Nanobody mutations against a YafO family toxin from Stutzerimonas

A phenylalanine, set between an asparagine and a histidine in a helical stretch, is the most distinctive residue of the site considered here. The target is a YafO family toxin of a type II toxin-antitoxin system from Stutzerimonas, possibly one domain of it, and the binder is a nanobody. All structures and binding effects described here are computed, and none is measured.

Target sequence: MPAVVISRSLRAALTDEPAKDLAAEFRDYKSGALSFGGTFGRDKRFSWPSEAVSHELWHVHLEDEAAIPTWDRLTANFHLRNYTQDNYTSDTMLVYGRLWAAYKAPFLLHSILSPNGHAMMEDGTGMRALAYEYCAEVDAYRREMPGGGWILVE

Starting nanobody: EVQLQESGGGLVQAGGSLRLSCAASGRTLIIFPMGWFRQAPGKEREFVAEIGRHGLSAYYADSVKGRFTISRDNAKNTVYLQMNSLKPEDTAVYYCAAFVPQGPGADYWGQGTQVTVSS

Folding the sequences together gives this model.
């Protein structure tokens, strides 16, 4: 089961305990120990710009306050098993990827697009800068392993 | 891992009321949709009610609509079933459940609490 690493910029934005909690929830979500419809909803690979595509960046929707009524309604029927992850949408997204191109590579949680996540994803200049920063974070992590002051959840 | 403990069951006359409680421990809070099921002797377990993880949406079996109300208090990590206008047909063991609908993890179930409605 892949480890989860928090980028330094995301750690600074969230502070340590919320960042550790997010990483632990994300690990549990990717392993299947927690389902979608809680913290994490629709989960898609970027199709644009080319920089985000080439580094295989993904975005997963987060349950923000505006999404709560809809996500609560969708999950209140879980016993019927008649739901789809793509219906859990919000305007707050977690951008993430793997630290290198391998199935078992750790995840790197990079940044949160909020409060206008969809508009931010349409900003080509912003998204290219984000992809470049992601690459810099990956390079920094590879140079400093193991330890180096990174939050890592296994 | 979640552990669920039901309470509040007992013997009640037809037309009476009971309130069931389900206390959760092991994991914090509001990460699960929750539900109540019941099983009468010689019958299959049946759905009674389900509530979303924030307590804003609820669904009921037709047989209990208008008489039963599911609610949750996430600060107390507890789910409730208020049962009004009870009928002898409501006699069953009532089980609390927490759902993990698409993970490899299993749904979690309590041990059950007996409700007996006398005529």
């Amino acid at each position: 089961m892949p480890a989860v690493v928090i980028s330094r910029s995301l750690r600074a934005a969230l502070t340590d305990e919320p960042a550790k909690d997010l990483a632990a929830e994300f690990r549990d979500y990717k392993s299947g120990a927690l389902s979608f419809g809680g913290t994490f909803g629709r989960d898609k690979r970027f199709s644009w710009p080319s920089e985000a595509v080439s580094h295989e960046l993904w975005h997963v929707h987060l349950e923000d306050e505006a999404a709560i009524p809809t996500w609560d309604r969708l999950t209140a029927n879980f016993h019927l098993r008649n739901y789809t992850q793509d219906n859990y949408t919000s305007d707050t997204m977690l951008v993430y990827g793997r630290l290198w191109a391998a199935y078992k590579a750790p995840f790197l949680l990079h940044s949160i697009l909020s409060p206008n996540g969809h508009a931010m994803m349409e900003d080509g200049t912003g998204m290219r800068a984000l992809a470049y920063e992601y690459c810099a974070e990956v390079d920094a992590y590879r140079r400093e392993m193991p330890g180096g002051g990174w939050i890592l959840v296994e | 891992e979640v552990q669920l403990q039901e309470s509040g069951g007992g013997l009640v006359q037809a037309g009476g009321s009971l309130r069931l409680s389900c206390a959760a421990s092991g994991r914090t809070l509001i990460i699960f949709p929750m539900g109540w099921f019941r099983q009468a002797p010689g019958k299959e377990r049946e759905f009674v009610a389900e509530i979303g993880r924030h307590g804003l949406s609820a669904y009921y079996a037709d047989s209990v609509k208008g008489r039963f109300t599911i609610s949750r208090d996430n600060a107390k990590n507890t789910v409730y079933l208020q049962m009004n206008s009870l009928k002898p047909e409501d006699t069953a063991v009532y089980y609390c459940a927490a759902f993990v609908p698409q993970g490899p993890g299993a749904d979690y179930w309590g041990q059950g609490t007996q409700v007996t409605v006398s005529s």

Numbering is sequential along each chain and follows no antibody scheme. All mutations are in the nanobody, and each mutant is made from and compared with the baseline, the best design up to that point. The initial baseline is the starting nanobody, which the modelling cannot place reliably on the target.

R27S+S57G+P101I, with one mutation in each of CDR1, CDR2 and CDR3, underperforms in silico. It removes a positive charge, reduces a serine to glycine and exchanges a proline ring for a branched side chain. Neither design has a trustworthy position on the target, so contacts cannot explain the decline. The starting sequence remains the baseline.

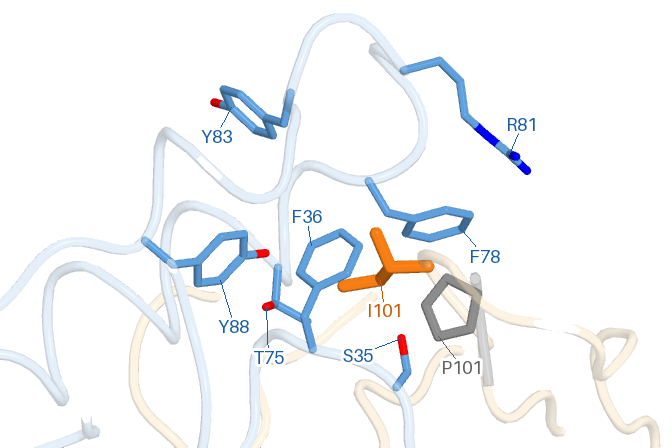
P101I near target S35, F36, T75, F78 and Y83, with the old side chain in gray, the new one in orange and target residues in blue. Throughout, dashed lines are the polar contacts of just the one model drawn; only those that persist from model to model count as bonds in the text.

With E50D, in CDR2, computed binding goes up. The nanobody now takes a defined position in which D50 rests against target A76 and hydrogen-bonds to target H79. Aspartate keeps the charge of glutamate on a side chain one carbon shorter, and a carboxylate is a natural partner for histidine. The shorter reach may suit this spot, although there are no reliable E50 contacts here for comparison. The mutant becomes the baseline.

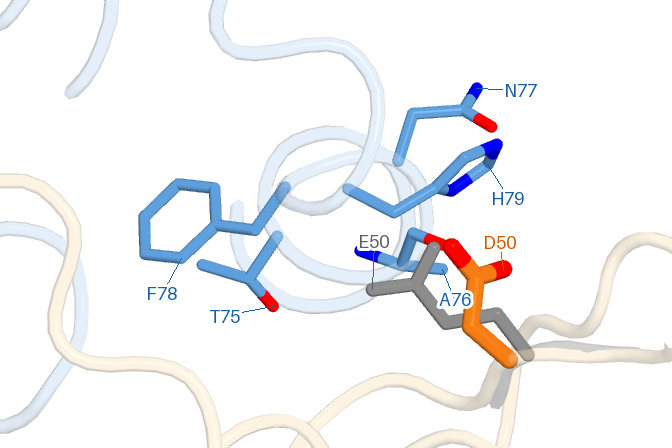
E50D beside target A76, F78 and H79.

The predicted effect of R53P+Y59F+F99H is positive. In CDR2, R53 forms a salt bridge with target E63 and hydrogen-bonds to the backbone of target G38, while its own backbone bonds to target D72. P53 gives these up and lies against target D72 and T75. F59, lacking the tyrosine hydroxyl, keeps the contacts with target A76 and N77 and adds target R73. In CDR3, F99 touches target F78 and H79, whereas H99 sits against F78 and Y83 and hydrogen-bonds to the latter. Target F78 also gains contact with binder D50 and loses it with binder P101.

No mutation can be credited individually, but the set shows that a design can give up a salt bridge and still improve, perhaps through a closer fit along the helix. All three are carried forward.

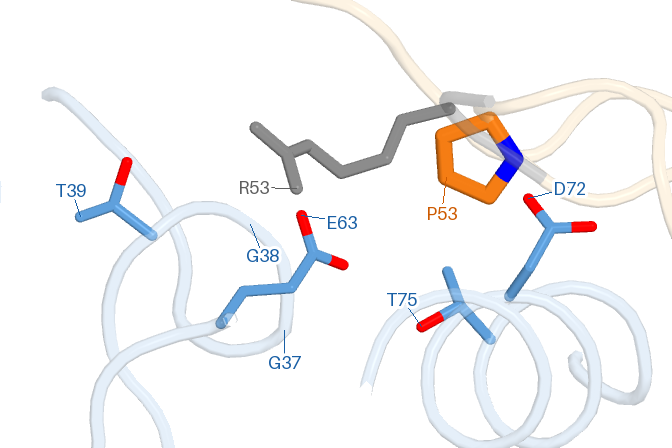
R53P with target G38, E63, D72 and T75.

R27S+H54Q+L56F underperforms by a wide margin in silico, and its placement on the target becomes uncertain. In the baseline, R27 hydrogen-bonds to the backbone of target A33. In CDR2, H54 hydrogen-bonds to target E63 and lies against I68 and D72, and the backbones of both H54 and L56 bond to that same aspartate. Losing the imidazole or adding a bulky ring could disturb this closely fitted turn, but neither effect can be separated from the loss of the arginine. The baseline is unchanged.

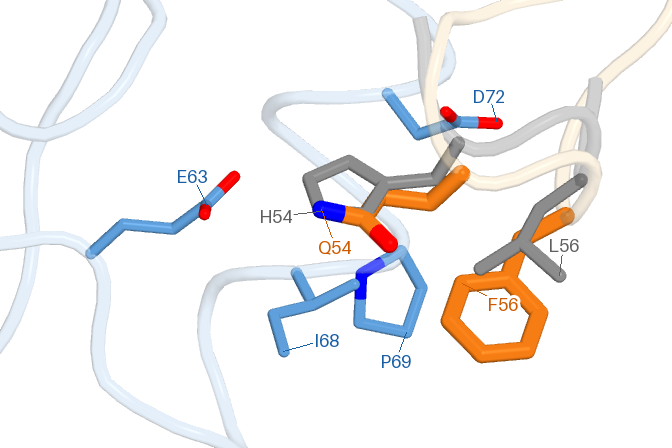
H54Q and L56F near target E63, I68, P69 and D72.

Computed binding goes down with the reversion D50E. D50 touches target F78 and hydrogen-bonds to H79. The longer E50 keeps these interactions, spreads over target A76 and N77, and bonds to the backbone of F78 and H79. Binder P101 also gains a backbone hydrogen bond with target S35. The contacts therefore do not explain the decline, and a richer set of them need not mean a better design. D50 is retained.

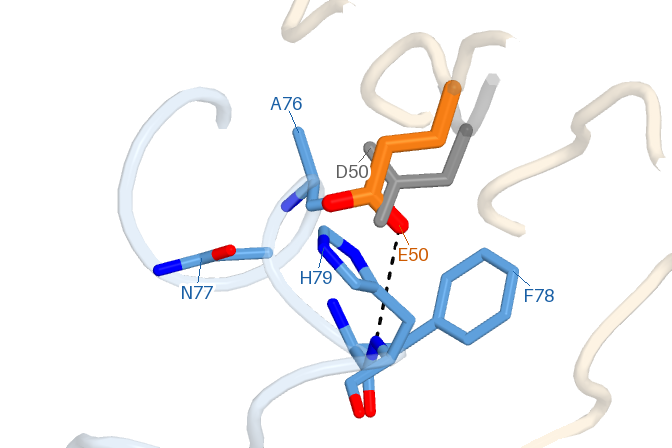
D50E next to target A76, N77, F78 and H79.

For R27G+I51L+A97T, the predicted effect is negative. G27 has no side chain to reach the backbone of target A33 and makes no lasting contact. Position 51 in CDR2 only grazes target A76, and position 97 in CDR3 only grazes target F78, both before and after mutation. The lost arginine bond is the visible change, but the other two side chains could alter the nanobody's own packing, so the cause stays open. None of the three is kept.

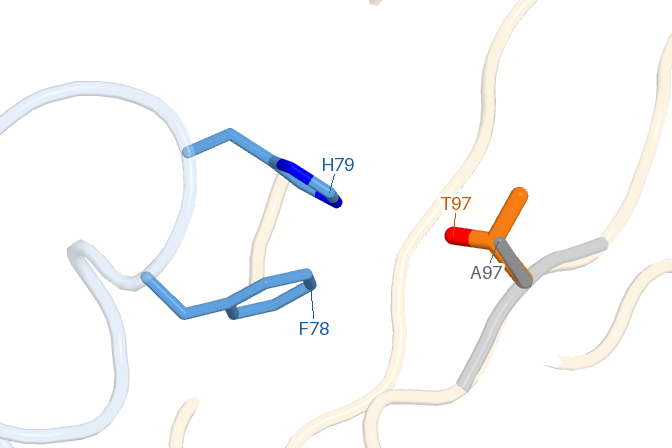
A97T near target F78 and H79, with the old binder laid onto the new pose.

P33E+S57Q+H99E sends computed binding sharply down. The mutant has no dependable binding geometry, so only the former contacts are known. P33, in CDR1, lies against target T75 and F78. S57 touches target R73 and bonds through its backbone to D72, while H99 engages target F78 and Y83. Two new carboxylates beside largely uncharged, aromatic surface may be costly to bury, and glutamine may crowd the CDR2 turn, though these possibilities cannot be told apart. The baseline stands.

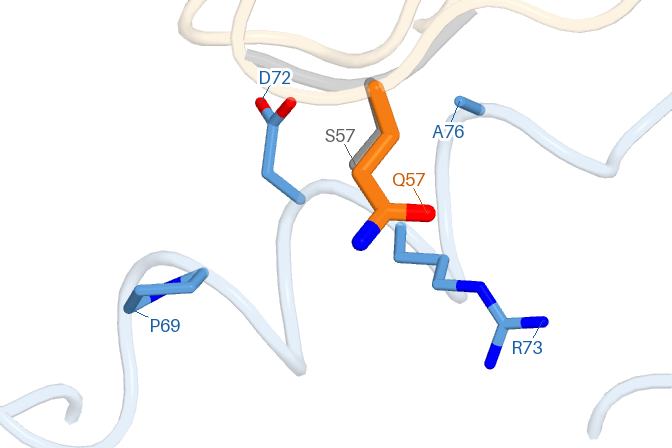
S57Q near target P69, D72, R73 and A76, with the mutant laid onto the baseline's pose.

P33G strongly outperforms the baseline in silico. Where proline presses on target T75 and F78, glycine only brushes them. The gains appear in CDR3: H99 now reaches target R81, and P101 settles against target T75 while giving up its side-chain contact with S35. Removing the ring plausibly makes room, or frees the backbone, for the neighboring loop to seat better. A residue that contacts the target can thus still be an obstacle. This mutant is the new baseline.

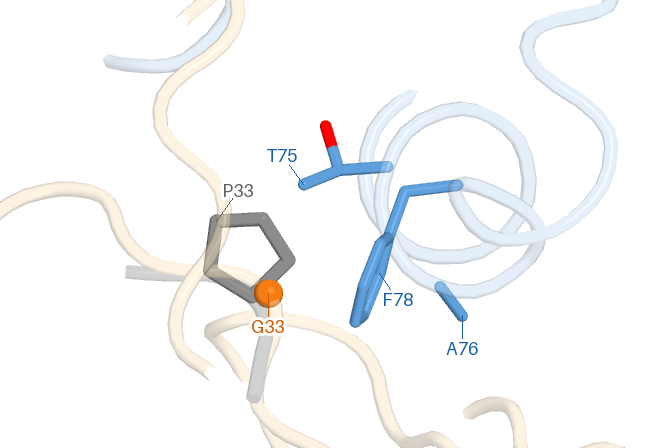
P33G beside target T75, A76 and F78.

The predicted effect of G52R, in CDR2, is strongly negative. G52 lies just within reach of target D72 and A76, and with arginine in its place the nanobody can no longer be positioned with confidence. A nearby aspartate might seem to invite a positive charge, but there is probably no space for a long side chain between the loop and the helix. Glycine stays.

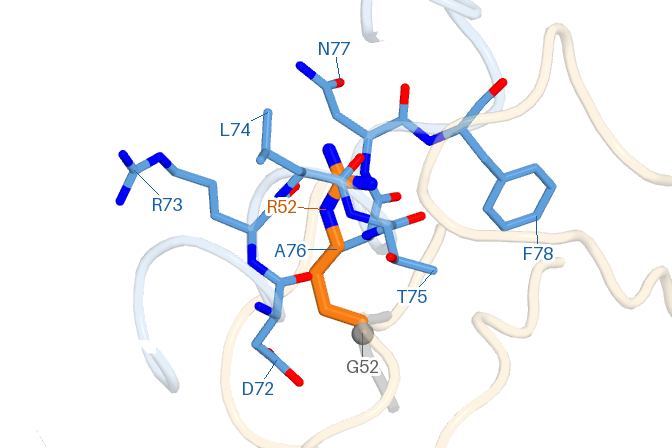
G52R against the target stretch from D72 to F78, with the mutant laid onto the baseline's pose.

With G52L, computed binding also goes down steeply. The light contact of glycine with target D72 and A76 again gives way to an unresolved complex. Since a charged and a hydrophobic replacement fare alike, the likely constraint is size, or a backbone shape that only glycine adopts easily. The baseline keeps G52.

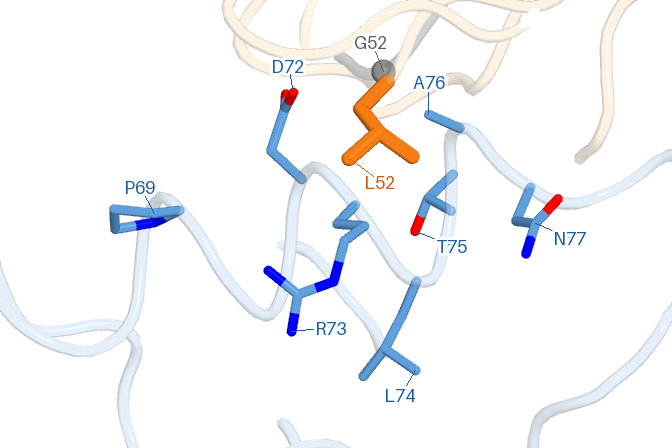
G52L near target D72, T75 and A76, with the mutant laid onto the baseline's pose.

D50E, now in the G33 background, has a neutral predicted effect. D50 here touches target F78 and already bonds to both the side chain and the backbone of H79. E50 preserves this and adds contact with target A76 and N77 and a bond to the F78 backbone, to no net benefit. The preference for aspartate seems to depend on its surroundings, and the space opened at position 33 may help accommodate the longer acid. D50 remains in the baseline.

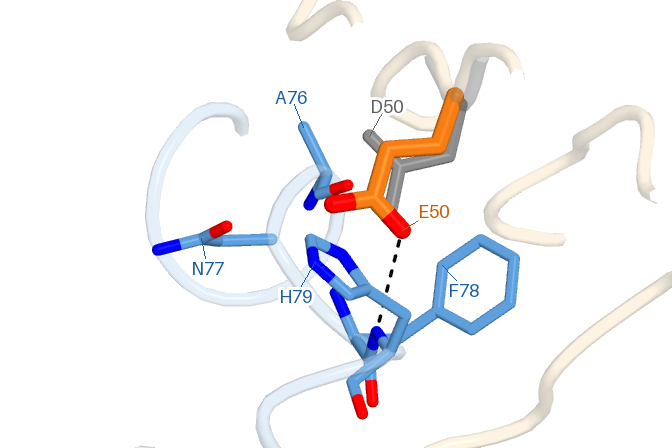
D50E with target A76, N77, F78 and H79.

L56I performs on a par with the baseline in silico. Both isomers rest against target D72 and hydrogen-bond to it through the backbone, and binder I31 picks up a contact with target S35. A main-chain bond can survive a change in side-chain branching, which probably explains the tolerance. The mutation is not adopted.

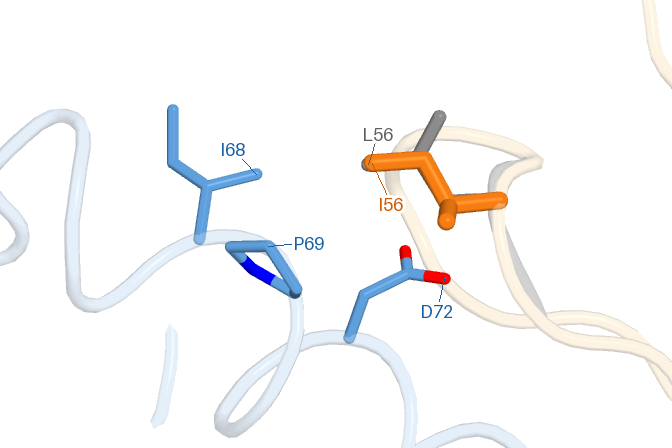
L56I beside target I68, P69 and D72.

S57G, on its own, makes computed binding go down. Glycine keeps the backbone hydrogen bond to target D72 but loses the contact of serine with target R73. Binder G55 also loses its backbone bond to D72, and a new contact between binder L56 and target P69 does not compensate. Serine likely helps hold the turn in shape around the aspartate, with glycine leaving it too flexible. S57 is kept.

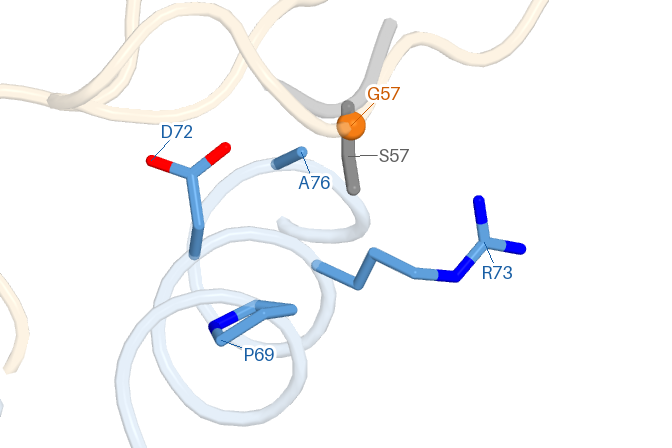
S57G near target P69, D72, R73 and A76.

Computed binding is essentially unchanged by I30N, in CDR1. Neither isoleucine nor asparagine stays in contact with the target, which fits the indifference to polarity at this position. Binder H99 loses its packing against target Y83 without an evident cost. The baseline retains I30.

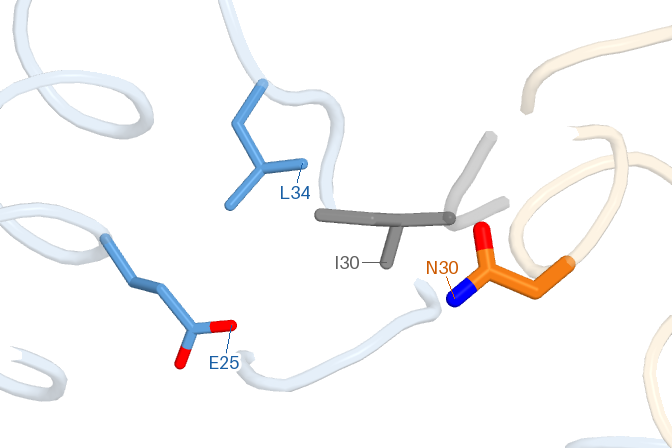
I30N with target E25 and L34.

The predicted effect of I51T is negligible. Isoleucine skims target A76, and the smaller, polar threonine skims A76 and F78. New hydrogen bonds appear from binder D50 to the backbone of target F78 and from the backbone of binder P104 to target R81, but they bring no overall gain. Position 51 appears marginal to the interface, and I51 stays.

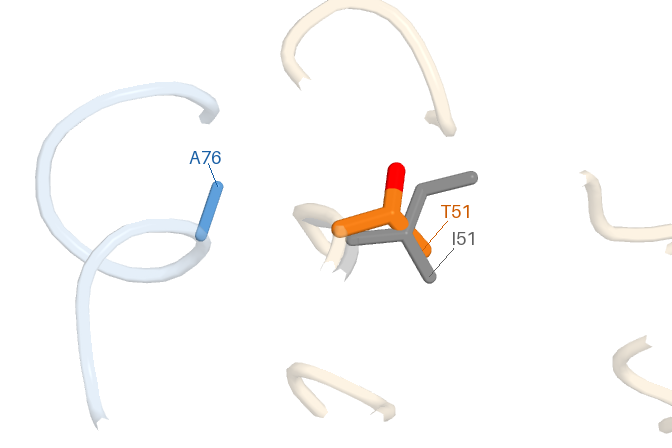
I51T beside target A76.

The best design overall is the baseline established by P33G, which carries P33G+E50D+R53P+Y59F+F99H. It far outperforms the starting nanobody in silico, and its interface is modelled with confidence.

Final nanobody: EVQLQESGGGLVQAGGSLRLSCAASGRTLIIFGMGWFRQAPGKEREFVADIGPHGLSAFYADSVKGRFTISRDNAKNTVYLQMNSLKPEDTAVYYCAAHVPQGPGADYWGQGTQVTVSS

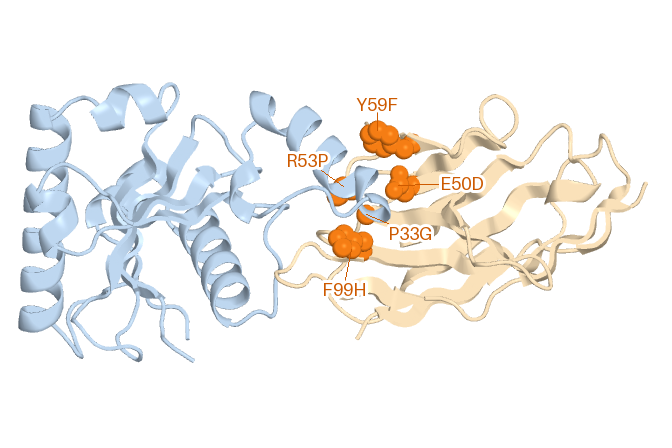
The whole final complex, with the target in pale blue, the binder in pale orange and the side chains that differ from the start as orange spheres.

The predictions favor a binder that fits closely along the target helix from D72 to H79. Target D72 is held by the backbone of binder residues 54 to 57, in a turn that has proline at 53, a histidine at 54 bonding to target E63, leucine or isoleucine at 56, and serine at 57. Binder F59 covers target R73, A76 and N77. Target F78 and H79 are met by framework aromatics, F37 against both and F47 against H79, and by an acid at binder position 50, where aspartate is the safer choice. In CDR3, H99 touches target F78 and R81 and hydrogen-bonds to Y83, P101 lies against target F36, T75 and Y83, and D107 forms a salt bridge with target R81. Several of these assignments rest on modelled contacts or grouped mutations rather than single changes.

The clearest predicted preference is for glycine at binder positions 33 and 52, where the nanobody approaches the helix. Bulky side chains at 52, proline at 33 and glycine at 57 are disfavored, and the combination that places acids at 33 and 99 is best avoided. Positions 30 and 51 tolerate the polar replacements tried, and extra contacts alone do not reliably raise computed binding.